Mutating a nanobody against a Streptomyces carpaticus NUDIX hydrolase

The target was a NUDIX hydrolase from Streptomyces carpaticus, and the binder was a nanobody. All structures and outcomes below came from computational prediction and evaluation of the interface, not from measurement.

Target sequence: MRIEGLALFQREEDVLLLDRGSQAGAERRFDLPGAVALPGELAPAASRRGVREALGLEITPGGLLGVHATSTGETTHHTFIFDGGSLQRTFDLVLGDGVLGCLWVHRDNLRVLVPAQVEWRINVAADAGAPDAGPTRYLTS

Starting nanobody: QVQLVETGGGLVQPGGSLRLSCTASGFTIRRFYGTWYRQAPGKQRELVAVISAAGNTTNYTDSVRGRFTISRDNTKNMVYLQMNSLKPEDTAVYYCNVGAPESWGQGTQVTVSS

Residues are numbered sequentially along each chain, without an antibody scheme. The target site comprised strands carrying Arg11, Asp19 and Leu100 to Trp104, loops carrying Glu27 to Phe30, Thr90 and Phe91, and a helical patch around Val112 and Leu113. Every mutation was in the nanobody, and each mutant was made from and compared with the incumbent, the best design so far.

Mutant 1. Changing phenylalanine 32 to serine, tyrosine 33 to arginine and proline 101 to serine was predicted to diminish binding sharply. In CDR1, Phe32 had rested on target Thr90 and Phe91, while Tyr33 had hydrogen-bonded to target Asp19 and packed against Phe30, Gly101 and Leu103. CDR3's Pro101 had touched target Arg11 and Trp104. With all three rings gone, no reliable pose emerged.

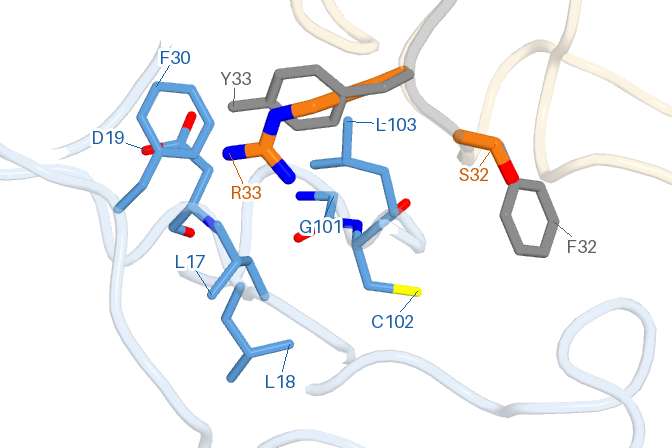
Tyrosine 33 to arginine and phenylalanine 32 to serine, overlaid on the earlier pose near target Asp19, Phe30 and Leu103, with old side chains gray, new ones orange and target residues blue. Each close-up shows one of several predicted models, with close polar atoms joined by dashes; the text goes by what most predictions agree on, which may be fewer bonds.

Mutant 2. Computed binding fell steeply with tyrosine 33 to isoleucine, threonine 35 to glutamate and glycine 99 to tyrosine. Isoleucine could not donate a hydrogen bond to target Asp19, and the other mutations enlarged residues that had only grazed target Leu103. The pose was too uncertain to separate these effects.

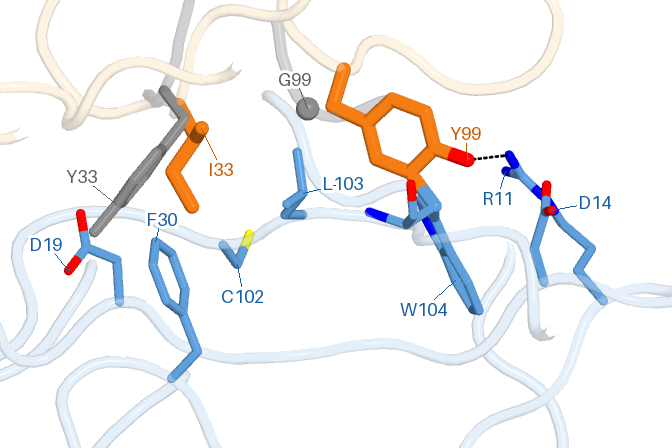
Tyrosine 33 to isoleucine and glycine 99 to tyrosine, with target Asp19, Leu103 and Trp104.

Mutant 3. Phenylalanine 27 to isoleucine, asparagine 59 to leucine and glycine 99 to serine left computed binding about level. Ile27 still packed on target Phe91, Leu59 in CDR2 traded target Leu113 for Glu27, and Ser99's backbone hydrogen-bonded to target Thr90. Nanobody Arg65 came near the like charge of target Arg28, possibly offsetting any gain. The incumbent stayed.

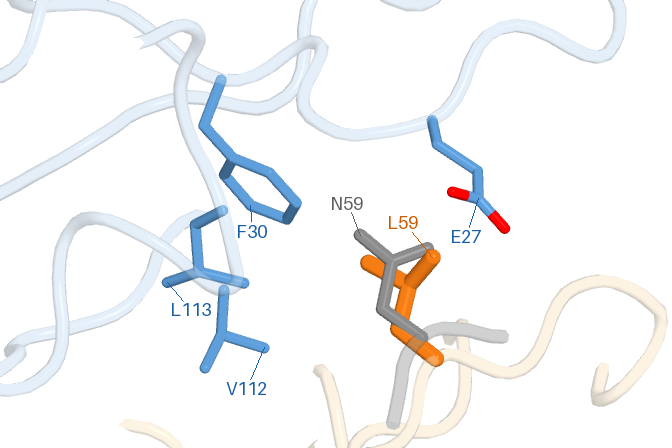
Asparagine 59 to leucine, with target Glu27, Phe30 and Leu113.

Mutant 4. Serine 52 to glycine made little difference in silico and was not kept. This CDR2 serine had only brushed target Asp19 and Arg29, and glycine made no lasting contact, so the hydroxyl seemed dispensable.

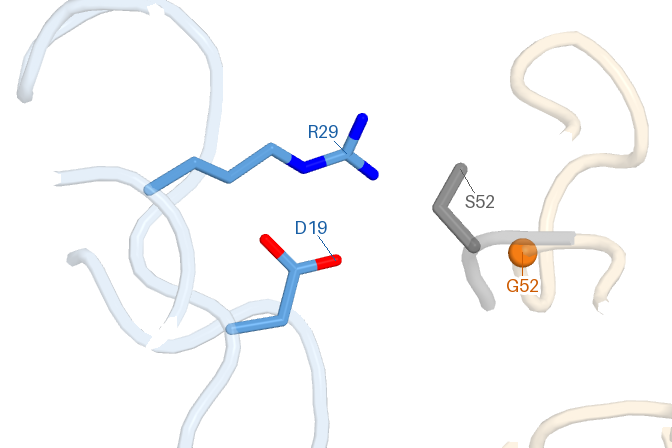
Serine 52 to glycine, with target Asp19 and Arg29.

Mutant 5. The calculation strongly disfavored phenylalanine 27 to lysine, threonine 35 to arginine and valine 50 to methionine. Positive charges replaced residues facing hydrophobic target Phe91 and Leu103, and a longer chain replaced the valine against target Leu113. Any of these might explain why no dependable pose was found.

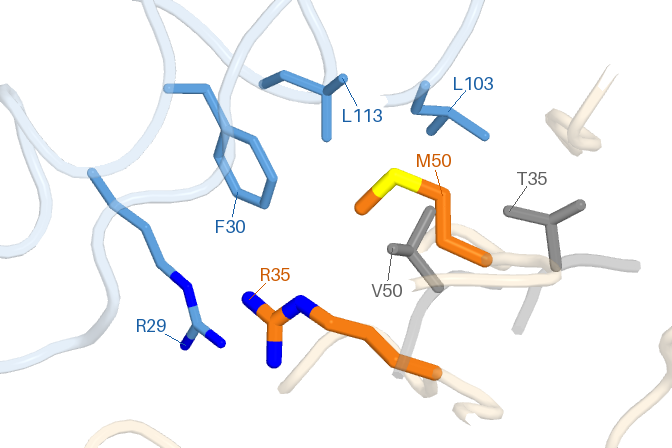
Valine 50 to methionine and threonine 35 to arginine, with target Phe30, Leu103 and Leu113.

Mutant 6. Tyrosine 33 to tryptophan underperformed in silico and left the pose uncertain. Aromatic character alone was evidently insufficient: the wider indole probably could not reproduce tyrosine's fit against target Phe30 and Leu103 while reaching Asp19.

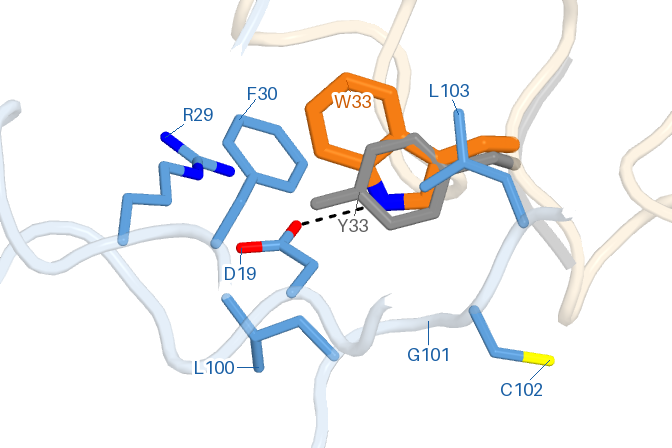
Tyrosine 33 to tryptophan, with target Asp19, Phe30 and Leu103.

Mutant 7. Together, phenylalanine 27 to valine, phenylalanine 32 to tyrosine and threonine 35 to tyrosine were predicted to diminish binding greatly. Both phenylalanines had packed on target Phe91, and the new ring at 35 may have crowded target Leu103. Without a trustworthy pose, the cause remained open.

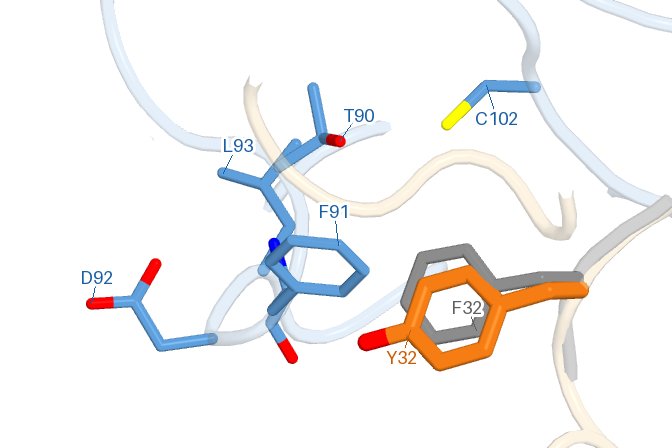
Phenylalanine 32 to tyrosine, overlaid on the earlier pose near target Thr90, Phe91 and Leu93.

Mutant 8. With threonine 35 to histidine alone, computed binding went down. Threonine had lain just within reach of target Leu103, whereas histidine gave no convincing pose. Like glutamate, arginine and tyrosine before it, it may have been too large for the gap.

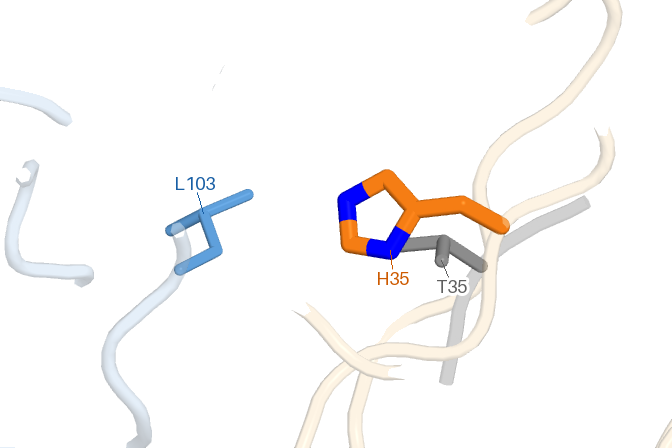
Threonine 35 to histidine, with target Leu103.

Mutant 9. Valine 50 to lysine was heavily disfavored by the calculation, and no pose could be assigned with confidence. Valine had packed on target Leu113, where a long side chain with a charge to bury was probably a poor fit.

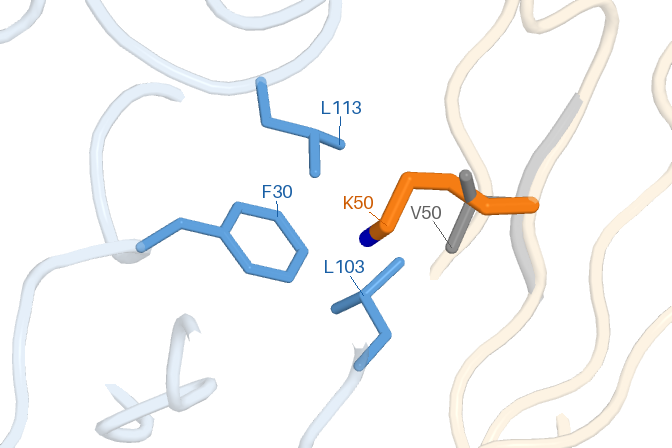
Valine 50 to lysine, overlaid on the earlier pose near target Phe30, Leu103 and Leu113.

Mutant 10. The combination of tyrosine 33 to serine, valine 50 to methionine and glycine 99 to arginine underperformed badly in silico. It removed the ring beside target Phe30 and added bulk near target Leu113 and Trp104. The complex was again too uncertain to single out one mutation.

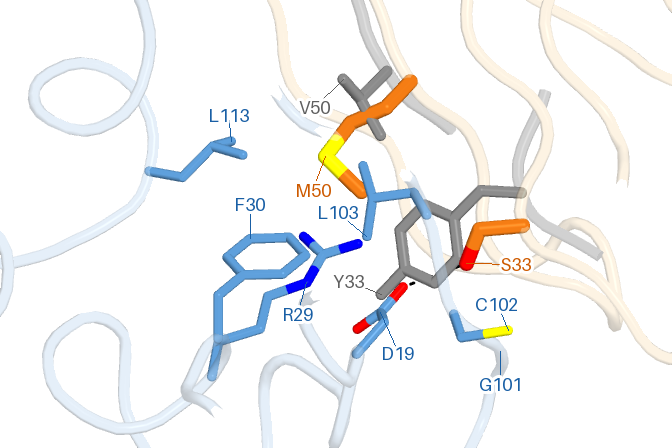
Tyrosine 33 to serine and valine 50 to methionine, with target Asp19, Phe30 and Leu113.

Mutant 11. Alanine 100 to asparagine was predicted to boost binding substantially. In CDR3, alanine had simply packed on target Phe91, whereas asparagine hydrogen-bonded to target Arg11 and Thr90 and lay against Trp104. A compact amide, able to both donate and accept hydrogen bonds, apparently suited this partly polar spot. Nanobody Asn59 also gained packing on target Val112. This mutant became the incumbent.

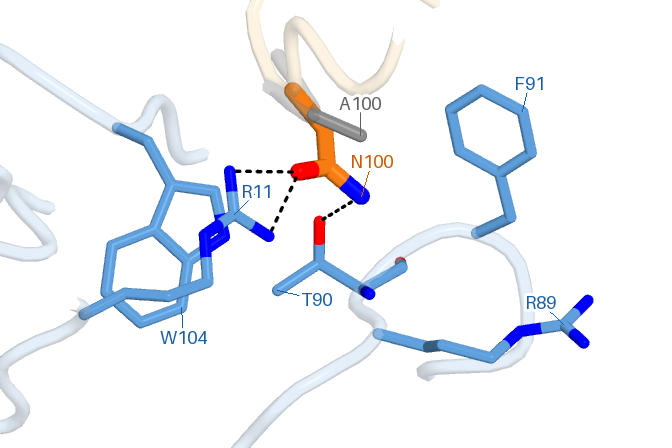
Alanine 100 to asparagine, with target Arg11, Thr90, Phe91 and Trp104.

Mutant 12. Glycine 99 to leucine sent computed binding far down. In the incumbent, Gly99 had formed a backbone-to-backbone hydrogen bond with target Trp104, but leucine held no steady contact. Nanobody Asn100 lost its bond to target Arg11 and bonded to Trp104's backbone instead. A bulky side chain probably prevented the loop's close approach.

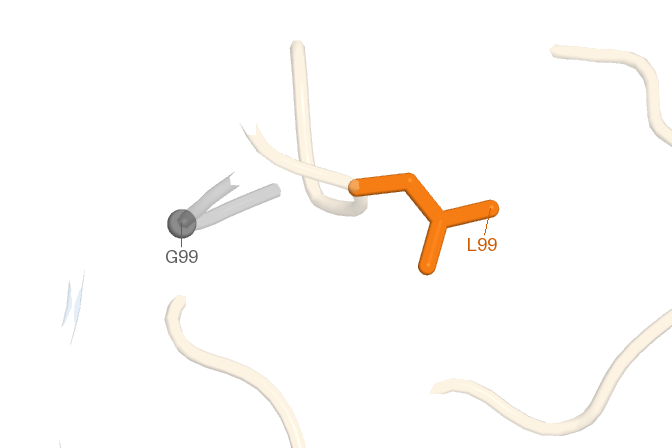
Glycine 99 to leucine, with the old binder overlaid on the new pose and no target residue near enough to draw.

Mutant 13. Phenylalanine 32 to tryptophan, serine 52 to arginine and threonine 57 to proline were jointly disfavored by the calculation. Trp32 still packed on target Phe91, and Arg52 gained a salt bridge to target Asp19 and packing on Phe30. However, Pro57 lost threonine's hydrogen bond to target Arg29, and the bonds from nanobody Gly99 to target Trp104 and Asn100 to target Arg11 disappeared. These losses seemed to outweigh the salt bridge.

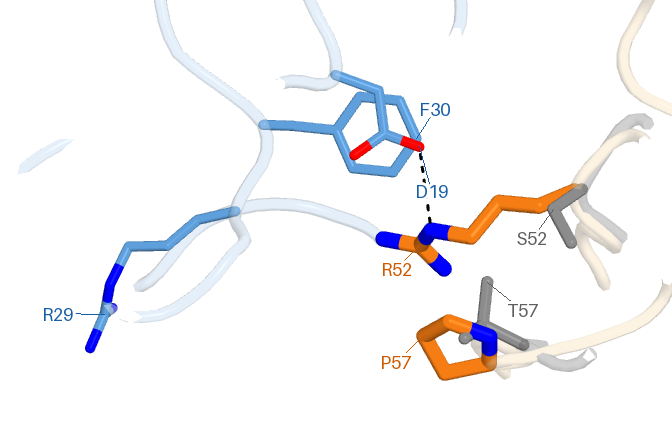
Serine 52 to arginine and threonine 57 to proline, with target Asp19, Arg29 and Phe30.

Mutant 14. Computed binding barely moved with tyrosine 33 to asparagine, asparagine 59 to tryptophan and proline 101 to glutamate. In a shifted pose, Asn33 kept the hydrogen bond to target Asp19 and added bonds to the backbone of target Cys102. Trp59 packed on target Val112 and Leu113, and Glu101's backbone bonded to target Arg11. Against these contacts, nanobody Val50 left target Leu113 and Thr57 left target Arg29. The incumbent remained.

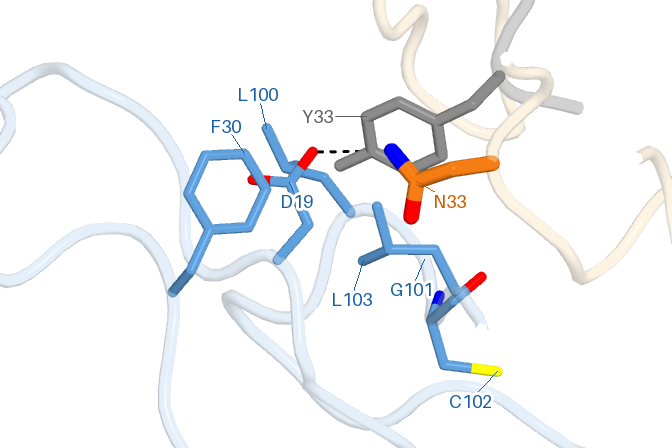
Tyrosine 33 to asparagine, with target Asp19, Gly101, Cys102 and Leu103.

Mutant 15. Asparagine 56 to aspartate, proline 101 to leucine and glutamate 102 to aspartate together outperformed the incumbent in silico. Glu102 had only skimmed target Arg11 in the incumbent, whereas the shorter Asp102 formed a salt bridge with it. Neither Asp56 nor Leu101 made steady contact. Nanobody Asn59 switched its backbone partner from target Val112 to Arg28, and Thr57 lost target Arg29. The salt bridge was a plausible but unisolated cause, and all three mutations were carried forward.

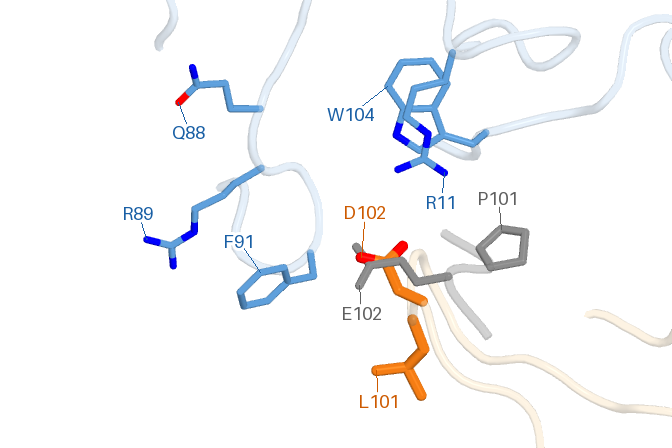
Glutamate 102 to aspartate and proline 101 to leucine, with target Arg11, Phe91 and Trp104.

Mutant 16. The calculation was indifferent to asparagine 59 to methionine, which was not retained. Methionine gave up the hydrogen bond to target Arg28's backbone but packed on target Phe30 and Leu113, apparently an even exchange of polar for hydrophobic contact.

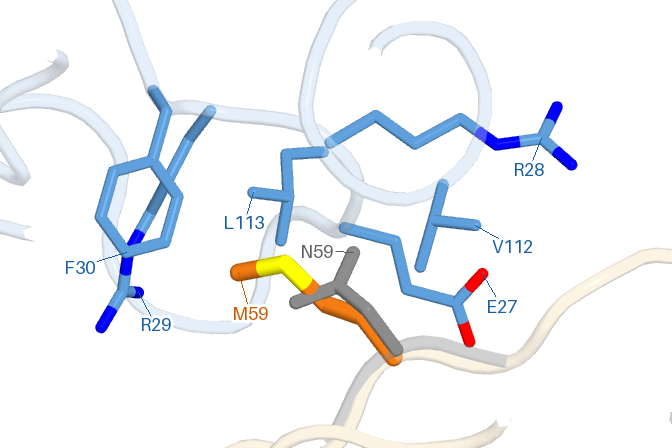
Asparagine 59 to methionine, with target Arg28, Phe30 and Leu113.

Mutant 17. On its own, tyrosine 33 to arginine was predicted to diminish binding severely. No credible pose remained, although arginine could in principle have paired with target Asp19. Its long, charged side chain was probably ill suited to the largely hydrophobic surroundings of target Phe30, Leu100 and Leu103.

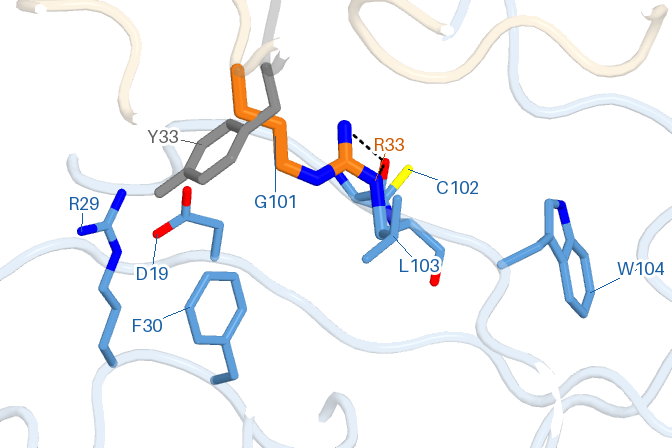
Tyrosine 33 to arginine, with target Asp19, Phe30 and Leu103.

Mutant 18. With valine 50 to serine, computed binding went up. Serine only grazed target Leu113, where valine had packed, but nanobody Thr57 regained its hydrogen bond and packing with target Arg29. The smaller residue may have let CDR2 settle, consistent with the poor predictions for lysine and the methionine-containing mutants. Serine was kept.

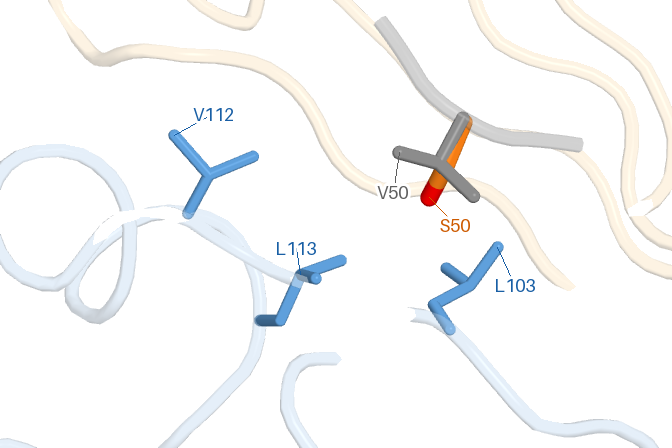
Valine 50 to serine, with target Leu103, Val112 and Leu113.

Mutant 18 was the best design overall, with a confidently modelled interface and predicted binding far above the start. It carried Ser50, Asp56, Asn100, Leu101 and Asp102.

Final nanobody: QVQLVETGGGLVQPGGSLRLSCTASGFTIRRFYGTWYRQAPGKQRELVASISAAGDTTNYTDSVRGRFTISRDNTKNMVYLQMNSLKPEDTAVYYCNVGNLDSWGQGTQVTVSS

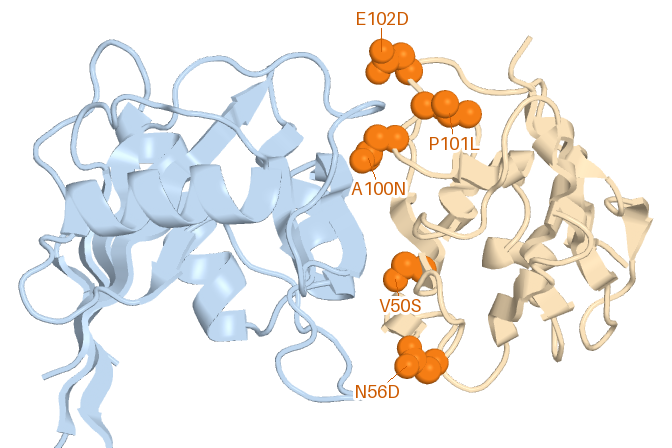
The final complex, with the target pale blue, the nanobody pale orange and side chains that differ from the start as orange spheres.

The predictions favored an interface centered on nanobody positions 33 and 100. Tyr33 joined a hydrogen bond to target Asp19 with packing on Phe30, Gly101 and Leu103, and only asparagine, in a combined mutant with a shifted pose, stood in for it. Position 100 favored a small amide, which in the final model bonded to the backbone of target Cys102 and Trp104.

Around this center, the models paired nanobody Asp102 with target Arg11, Thr57 with target Arg29, and framework Asp62 and Arg65 with target Arg28 and Glu27, respectively. Nanobody Leu47 and Leu101 covered the hydrophobic target Val112–Leu113 patch and Phe91, while position 59 tolerated polar or hydrophobic residues. The calculations favored small side chains at nanobody positions 35, 50 and 99, and argued against bulk or charge there and against arginine or tryptophan at 33.